Side-chain replacements in an antibody Fv directed at a Pseudomonas DUF4325 protein

The target was a DUF4325 domain-containing protein from Pseudomonas.

Target sequence: MEAYTFRHTDLASRTLASRERSSLYKLLSDQDQVVIDLGDVASISESFADELFGVLVLEQGFDFVVNHVKIVNAADDVLRSIAIAMKRRRALAAA

Starting Fv, numbered sequentially along each chain: VH: QVQLQQSGPRLVRPSQTLSLTCAISGDSISTTDSIWSWIRQSPSRGLEWLGRTYYFSEWQNDYAVSVKSRITVNPDTSRNQFTLQLNSVTPEDTALYYCARVSFLDDSGDLPMNWYWGQGTLVTVSS VL: QSALTQPASVSGSPGQSITISCTGTSSDIGRNDSVNWYQQHPDKAPKVLLYEVSKRPSGVSSRFSGSKSGNTASLTISGLQAEDQADYHCSSRAGSNTRVFGGGTKLTVL

The predicted pose of the binder on its target:
């Protein structure tokens, strides 16, 4: 299973995030898990984290994303931004 | 401790606008870890989710399809409250209206989500 | 008609376990894990017992448990007690950003 990478060091565009989400859906339709390598990512905006990871949680559910989308090599602040986006949409889905 | 205190009229005439207020004490409506909702209950329809407001980078709203053309939910940060406006009411809008808060973010790990409810406001729509 | 189907009533004796079903479609319950359960005593606001199918808010007894299979979610109350006599509602996320409720189930403790 080859790791998925973004071709950007700074992730800020909702448009890019939406396109990357569509690519992840395509991979998930073909395989049980996706590994995302964020080793080259220096920063992620709140809006990108929400549009990609937050919307994934909203559409697929928190447990599905945690079990099928694995993140490796990410900086602590990038991971925190992703976790916040996921928690917000998880809460929204339950509200 | 967080409390939600509801206020508003108990009788509204058909075609008028129903307006209800939910005042928050014990925390700020501006917190980013909460979702503020309106839910109503009637004998004929049971519980019915109406809509919500929340601050994720900016204030956002979601509304039930059945009322989307008539509903507005607004935060009022200066008064620490949020409101429900339902336009063009009919007797079918007669119900017990609740406001609610869902809190969810916590830096200390996987603490469960918590719900807070207002006391309820019975609104009758009748001529 | 309610978006989610619940039995109108169920009954049980103290100490028994009972299960209340909540059936929707592949577009709501079957699509996601955003099922909530509510307990409502007469003249009181609903209280959330479970969210995300099986998770409990603070202060909710572990006698309340939840599960989901296909388009049907279930609330199980073990060790039934007199104070469990109440109405029980389910809800699920519907579409992207809305929520729908079941019709409610009256639980009688005999």
């Amino acid at each position: 299973m080859e790791a998925y990478t973004f071709r950007h060091t700074d992730l800020a565009s909702r448009t890019l995030a939406s396109r990357e989400r569509s690519s992840l859906y395509k991979l998930l339709s073909d395989q049980d898990q996706v590994v995302i390598d964020l080793g080259d990512v220096a920063s992620i905006s709140e809006s990108f984290a929400d549009e990609l990871f937050g919307v994934l949680v909203l559409e697929q559910g928190f447990d599905f994303v945690v079990n099928h989308v694995k993140i490796v090599n990410a900086a602590d602040d990038v991971l925190r931004s992703i976790a916040i986006a996921m928690k917000r949409r998880r809460a929204l889905a339950a509200a | 401790q967080v409390q939600l205190q509801q206020s508003g009229p108990r009788l509204v005439r058909p075609s008028q606008t129903l307006s209800l207020t939910c005042a928050i004490s014990g925390d700020s409506i501006s917190t980013t870890d909460s979702i503020w909702s309106w839910i109503r209950q009637s004998p004929s329809r049971g519980l019915e989710w109406l809509g919500r407001t929340y601050y994720f980078s900016e204030w956002q709203n979601d509304y039930a399809v059945s009322v989307k053309s008539r509903i507005t939910v607004n935060p009022d940060t200066s008064r620490n409250q949020f409101t429900l406006q339902l336009n063009s009411v009919t007797p079918e809008d007669t119900a017990l209206y609740y406001c609610a808060r869902v809190s969810f973010l916590d830096d200390s790990g996987d603490l469960p989500m918590n719900w807070y409810w207002g006391q309820g406001t019975l609104v009758t729509v009748s001529s | 008609q309610s978006a989610l189907t619940q039995p109108a009533s169920v009954s049980g004796s103290p100490g028994q376990s009972i299960t209340i079903s909540c059936t929707g479609t592949s577009s709501d319950i079957g699509r996601n894990d955003s099922v909530n359960w509510y307990q409502q005593h007469p003249d009181k606001a609903p209280k959330v017992l479970l969210y995300e199918v099986s998770k409990r808010p603070s202060g909710v007894s572990s006698r309340f448990s939840g599960s989901k299979s296909g388009n049907t979610a279930s609330l199980t109350i073990s060790g039934l007690q007199a104070e469990d006599q109440a109405d029980y509602h389910c809800s699920s996320r519907a579409g992207s950003n809305t929520r729908v409720f079941g019709g409610g189930t009256k639980l009688t403790v005999l």

Every structure and binding effect described here was predicted by computation, not measured.

Round 1. The variant carrying heavy Ile35→Phe and light Arg99→Tyr lost much of its predicted affinity. The isoleucine had packed against target Ala91, Leu92 and Ala95, while the arginine hydrogen-bonded to the backbone of target Ala93 and Ala94. Two rings may have crowded this helix end, but no reliable complex emerged to confirm it.

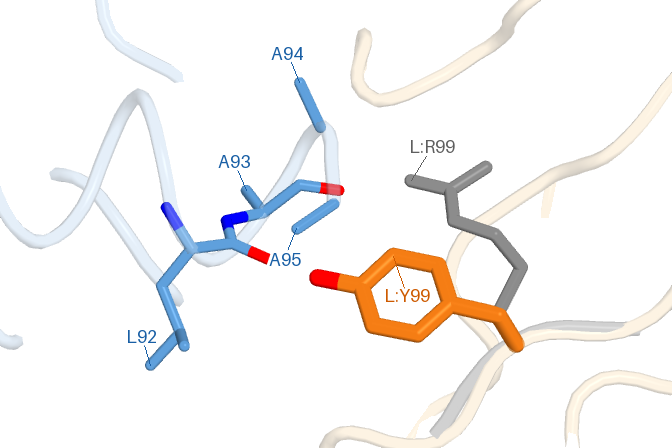
Light Arg99→Tyr superimposed on the earlier pose, with the old side chain gray, the new one orange and target Leu92 to Ala95 blue. In every panel, a dashed line is a polar contact in that particular model; some don't hold up in repeat predictions, and the text doesn't count them.

Round 2. Heavy Phe104→Leu and light Asn36→Leu were introduced into the starting design, and predicted binding declined steeply. The phenylalanine had rested on target Lys87, Arg88 and Ala91. The asparagine had hydrogen-bonded to the backbone of target Ala94, which a leucine side chain cannot do. The variant could not be placed with confidence.

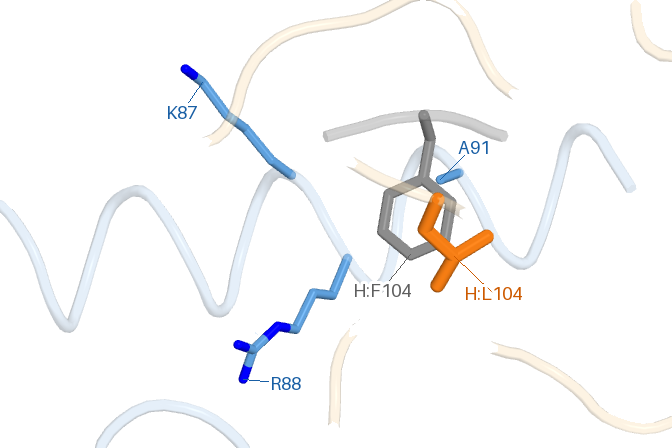
Heavy Phe104→Leu beside target Lys87, Arg88 and Ala91.

Round 3. After heavy Ile35→Met and light Tyr51→Met, computed affinity was far lower. Flexible chains replaced the branched residue against target Ala91, Leu92 and Ala95 and the framework ring against target Ala94. The resulting pose was uncertain, but hydrophobicity alone seemed insufficient at one or both sites.

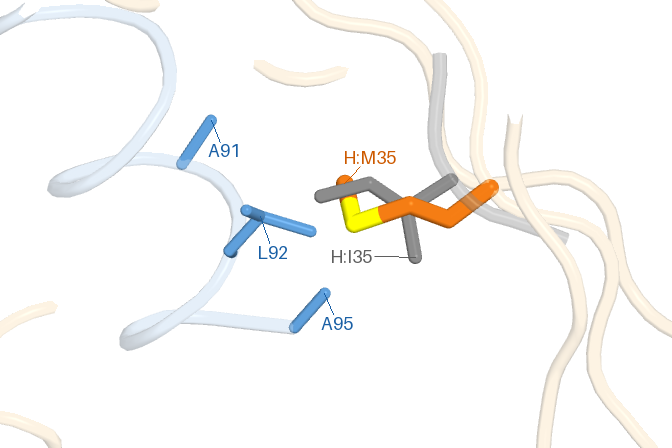
Heavy Ile35→Met with target Ala91, Leu92 and Ala95.

Round 4. Heavy Ile35→Tyr and heavy Tyr54→Leu severely compromised predicted affinity. Both original residues had touched target Leu92, so enlarging one and shrinking the other may have distorted its seat. No dependable pose was obtained.

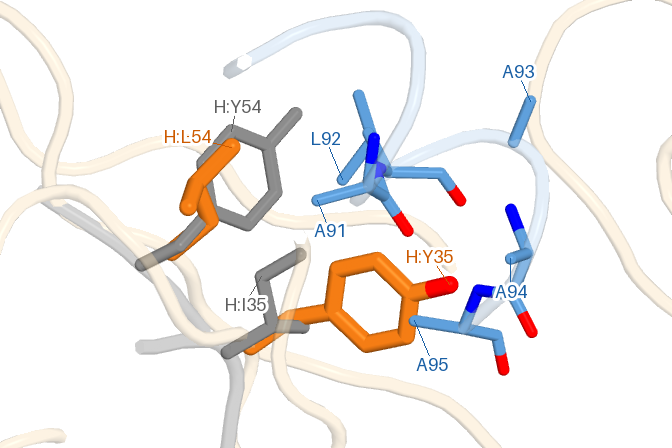
Heavy Ile35→Tyr and Tyr54→Leu overlaid on the earlier pose, with target Ala91 to Ala95.

Round 5. The heavy Thr32→Ser, light Asn36→Tyr variant suffered a large loss of modelled affinity. The threonine had only grazed target Arg88, making the asparagine's bond to the target Ala94 backbone the likelier loss to matter, although the new contacts could not be established.

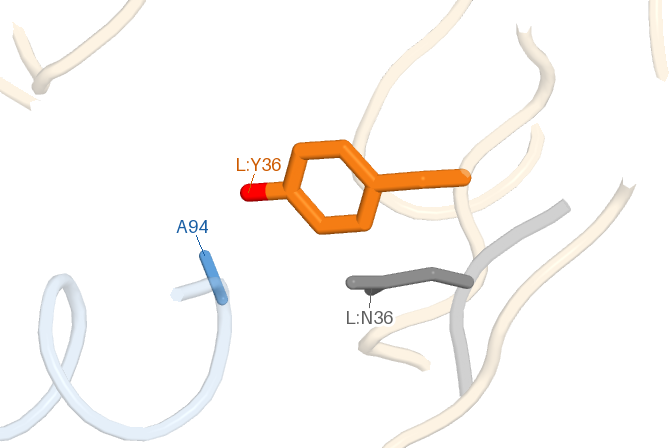
Light Asn36→Tyr near target Ala94.

Round 6. The binder received heavy Tyr54→Met and light Arg93→Leu, and the predicted outcome was a sharp decline. These removed a ring from target Leu92 and a hydrogen-bond donor from the backbone of target Leu58. Without a credible pose, their contributions remained unresolved.

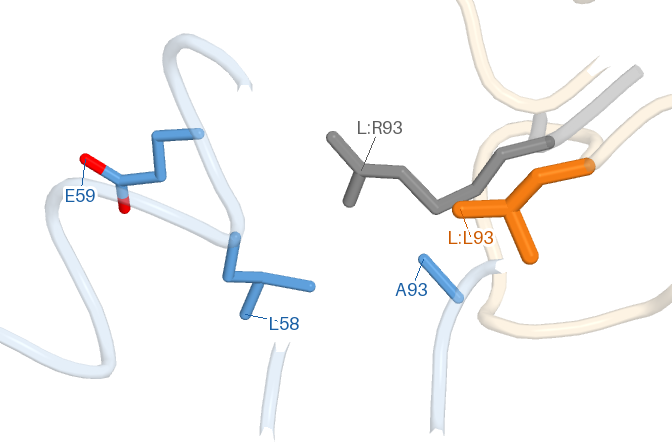
Light Arg93→Leu with target Leu58, Glu59 and Ala93.

Round 7. After heavy Ile35→Tyr and heavy Ser57→Arg, expected affinity was much lower. The serine had hydrogen-bonded to target Glu46. Arginine could in principle pair with that carboxylate, but it came with added bulk at heavy position 35, and no convincing complex formed.

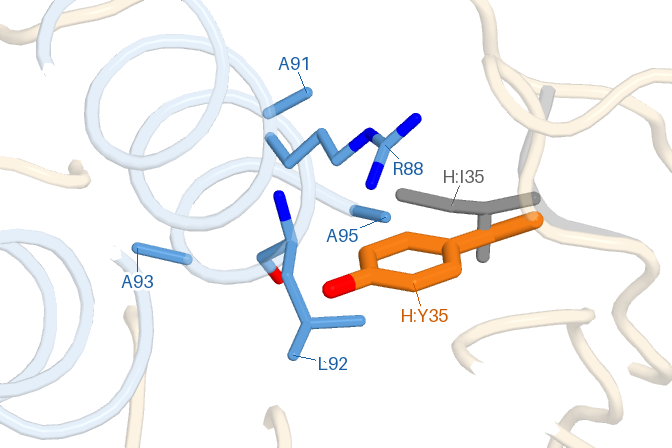
Heavy Ile35→Tyr on the earlier pose, beside target Arg88, Ala91, Leu92 and Ala95.

Round 8. Heavy Ile35→Tyr with light Arg93→His greatly weakened predicted affinity. Contacts to target Leu92 and Leu58, respectively, were at stake, and the pose became indeterminate. The repeated losses suggested that heavy Ile35 fitted closely, though it was never replaced alone. The starting design remained the current lead.

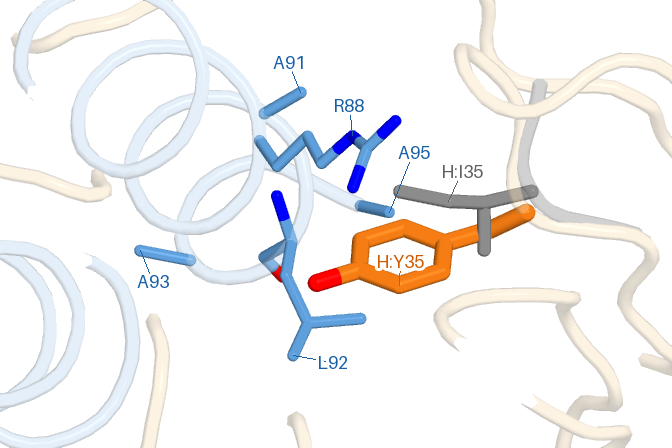
Heavy Ile35→Tyr laid over the earlier pose, among target Arg88, Ala91, Leu92, Ala93 and Ala95.

Round 9. The variant with light Asp33→Asn and light Ser34→Phe gained predicted affinity and became the current lead. Serine had touched only target Ala93, whereas phenylalanine also reached target Val57, Leu58 and Gly61, spanning the ends of two helices. Covering this nonpolar patch plausibly drove the gain. Light position 33 made no persistent contact in either form, although removing its charge may have contributed.

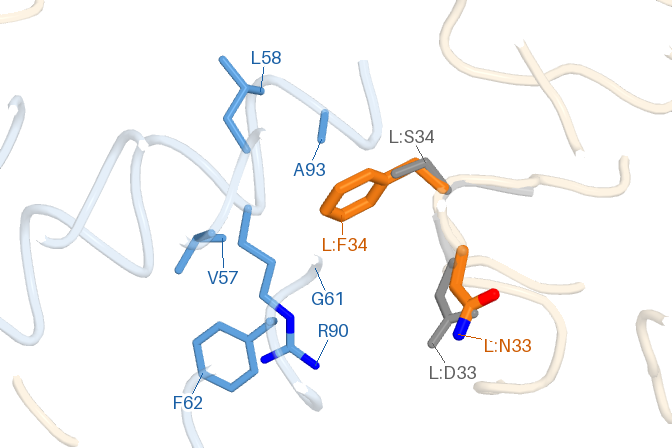
Light Ser34→Phe and Asp33→Asn with target Val57, Leu58, Gly61, Phe62, Arg90 and Ala93.

Round 10. Heavy Leu111→Gly and heavy Met113→Phe were added, and computed binding improved, so both were retained. Phenylalanine met the same target residues as methionine, Arg90, Ala91 and Ala94, perhaps offering them a flatter, more rigid surface. Heavy position 111 still lacked stable contact, but glycine may have let the loop adjust, as heavy Pro112 now lay against target Arg90. Heavy Thr32 lost a hydrogen bond to target Arg88, and light Arg99 its packing with target Ala94.

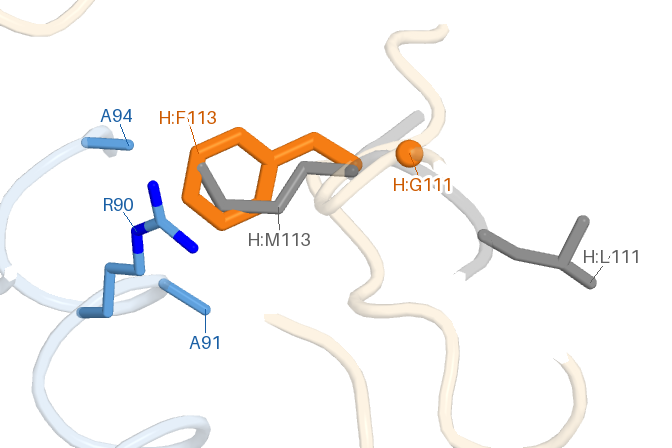
Heavy Met113→Phe and Leu111→Gly with target Arg90, Ala91 and Ala94.

Round 11. After heavy Phe104→Ile and heavy Trp115→Arg, predicted affinity was lower than in the current lead. Isoleucine preserved the contacts with target Lys87, Arg88 and Ala91, but arginine abandoned tryptophan's contact with target Ala94, and heavy Phe113 disengaged too. New heavy-chain contacts with target Ala91 and Ala95 apparently could not offset the lost aromatic packing.

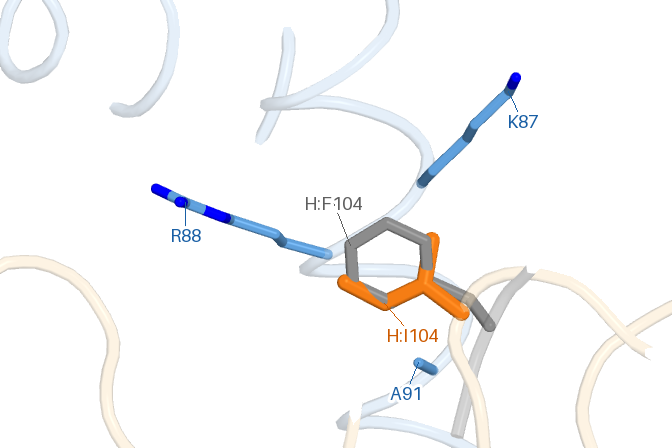
Heavy Phe104→Ile against target Lys87, Arg88 and Ala91.

Round 12. Heavy Pro112→Tyr and light Phe34→Asn badly compromised modelled affinity. The binder adopted a different pose: tyrosine only brushed target Arg80, while asparagine hydrogen-bonded to target Asp76 and Asp77. These polar contacts seemed a poor exchange for proline's packing on target Arg90 and the ring's coverage of target Val57 and Leu58.

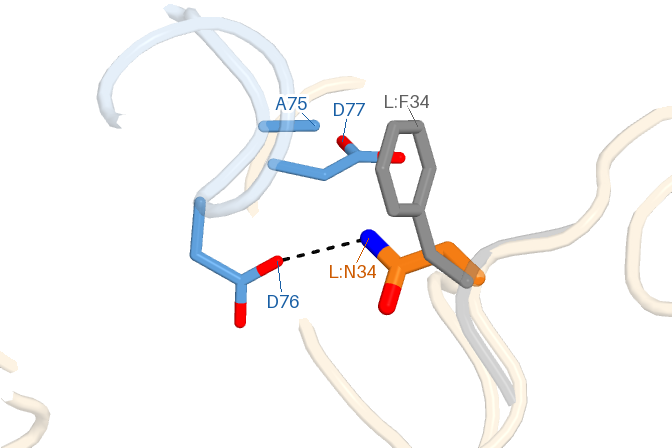
Light Phe34→Asn with target Ala75, Asp76 and Asp77, the old binder superimposed on the new pose.

Round 13. The light Asn32→Gly, light Arg93→Ala variant gained computed affinity and became the current lead. Where asparagine had made no lasting contact, glycine formed a main-chain hydrogen bond with the backbone of target Glu59, possibly through its greater conformational freedom. Alanine gave up arginine's bond to target Leu58 and settled against target Ala93, showing that bond to be dispensable in this setting. Heavy Trp115 gained a hydrogen bond to the target Ala94 backbone, while heavy Pro112 left target Arg90.

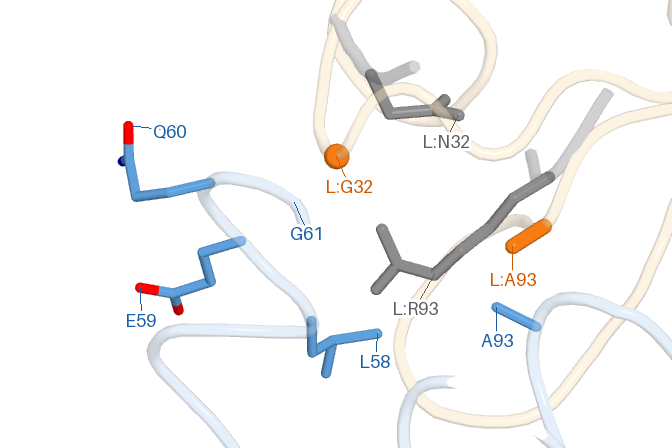
Light Arg93→Ala and Asn32→Gly with target Leu58 to Gly61 and Ala93.

Round 14. Heavy Phe113→Leu and light Lys55→Gly were made, and predicted binding fell sharply. Leucine kept target Ala91 but lost target Arg90 and Ala94. Glycine removed a salt bridge to target Asp63, along with a potentially repulsive approach to target Arg90. The hydrogen bonds from light Gly32 and heavy Trp115 also disappeared, suggesting a wider loosening despite some new heavy-chain contacts.

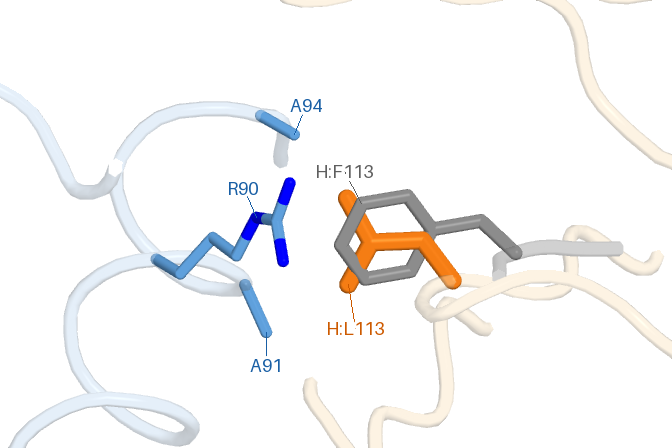
Heavy Phe113→Leu beside target Arg90, Ala91 and Ala94.

Round 15. After heavy Tyr54→Val and light Gly32→Phe, expected affinity was lower. Valine scarcely reached target Leu92, and phenylalanine traded glycine's backbone bond for packing against target Leu58 and Glu59. The losses appeared to outweigh several added contacts, including a salt bridge between light Arg31 and target Glu59.

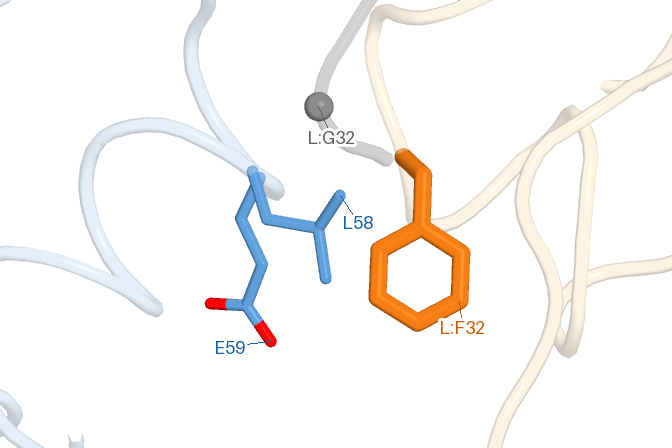
Light Gly32→Phe with target Leu58 and Glu59, the old binder overlaid on the new pose.

Round 16. Heavy Tyr54→His and light Glu52→Tyr strongly compromised predicted affinity. Histidine offered target Leu92 a smaller, more polar ring, and tyrosine could not reproduce glutamate's salt bridge to target Arg90. Any relief of repulsion from target Asp63 seemed inadequate, although no trustworthy pose was available.

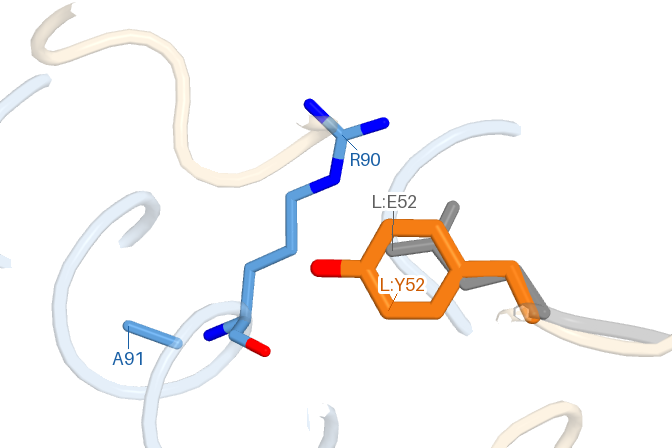
Light Glu52→Tyr placed on the earlier pose, with target Arg90 and Ala91.

The best design was that of round 13, predicted to bind far better than the start. It carried heavy Leu111→Gly and Met113→Phe, with light Asn32→Gly, Asp33→Asn, Ser34→Phe and Arg93→Ala.

Final Fv: VH: QVQLQQSGPRLVRPSQTLSLTCAISGDSISTTDSIWSWIRQSPSRGLEWLGRTYYFSEWQNDYAVSVKSRITVNPDTSRNQFTLQLNSVTPEDTALYYCARVSFLDDSGDGPFNWYWGQGTLVTVSS VL: QSALTQPASVSGSPGQSITISCTGTSSDIGRGNFVNWYQQHPDKAPKVLLYEVSKRPSGVSSRFSGSKSGNTASLTISGLQAEDQADYHCSSAAGSNTRVFGGGTKLTVL

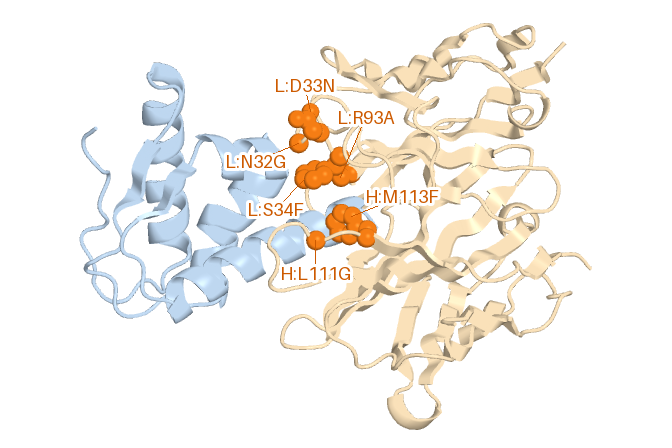
The final complex, with the target pale blue, the binder pale orange and side chains differing from the start as orange spheres.

Because replacements came in pairs, preferences at single positions remained inferences. The predictions favored hydrophobic enclosure of target Arg88 to Ala95, with branched Ile35 and aromatic Tyr54, Phe56, Phe104, Phe113 and Trp115 on the heavy chain. Heavy Arg52 and Trp115, with light Asn36 and Arg99, supplied hydrogen bonds to that segment's backbone. At target Val57 to Gly61, the favored arrangement was a ring at light position 34, glycine at light 32 and a small residue at light 93. Light Glu52 and Lys55 complemented the charges of target Arg90 and Asp63. The predictions argued against bulkier or more flexible residues at heavy 35, smaller ones at heavy 54 and 113, and the loss of the amide at light 36, the ring at light 34 or either salt bridge.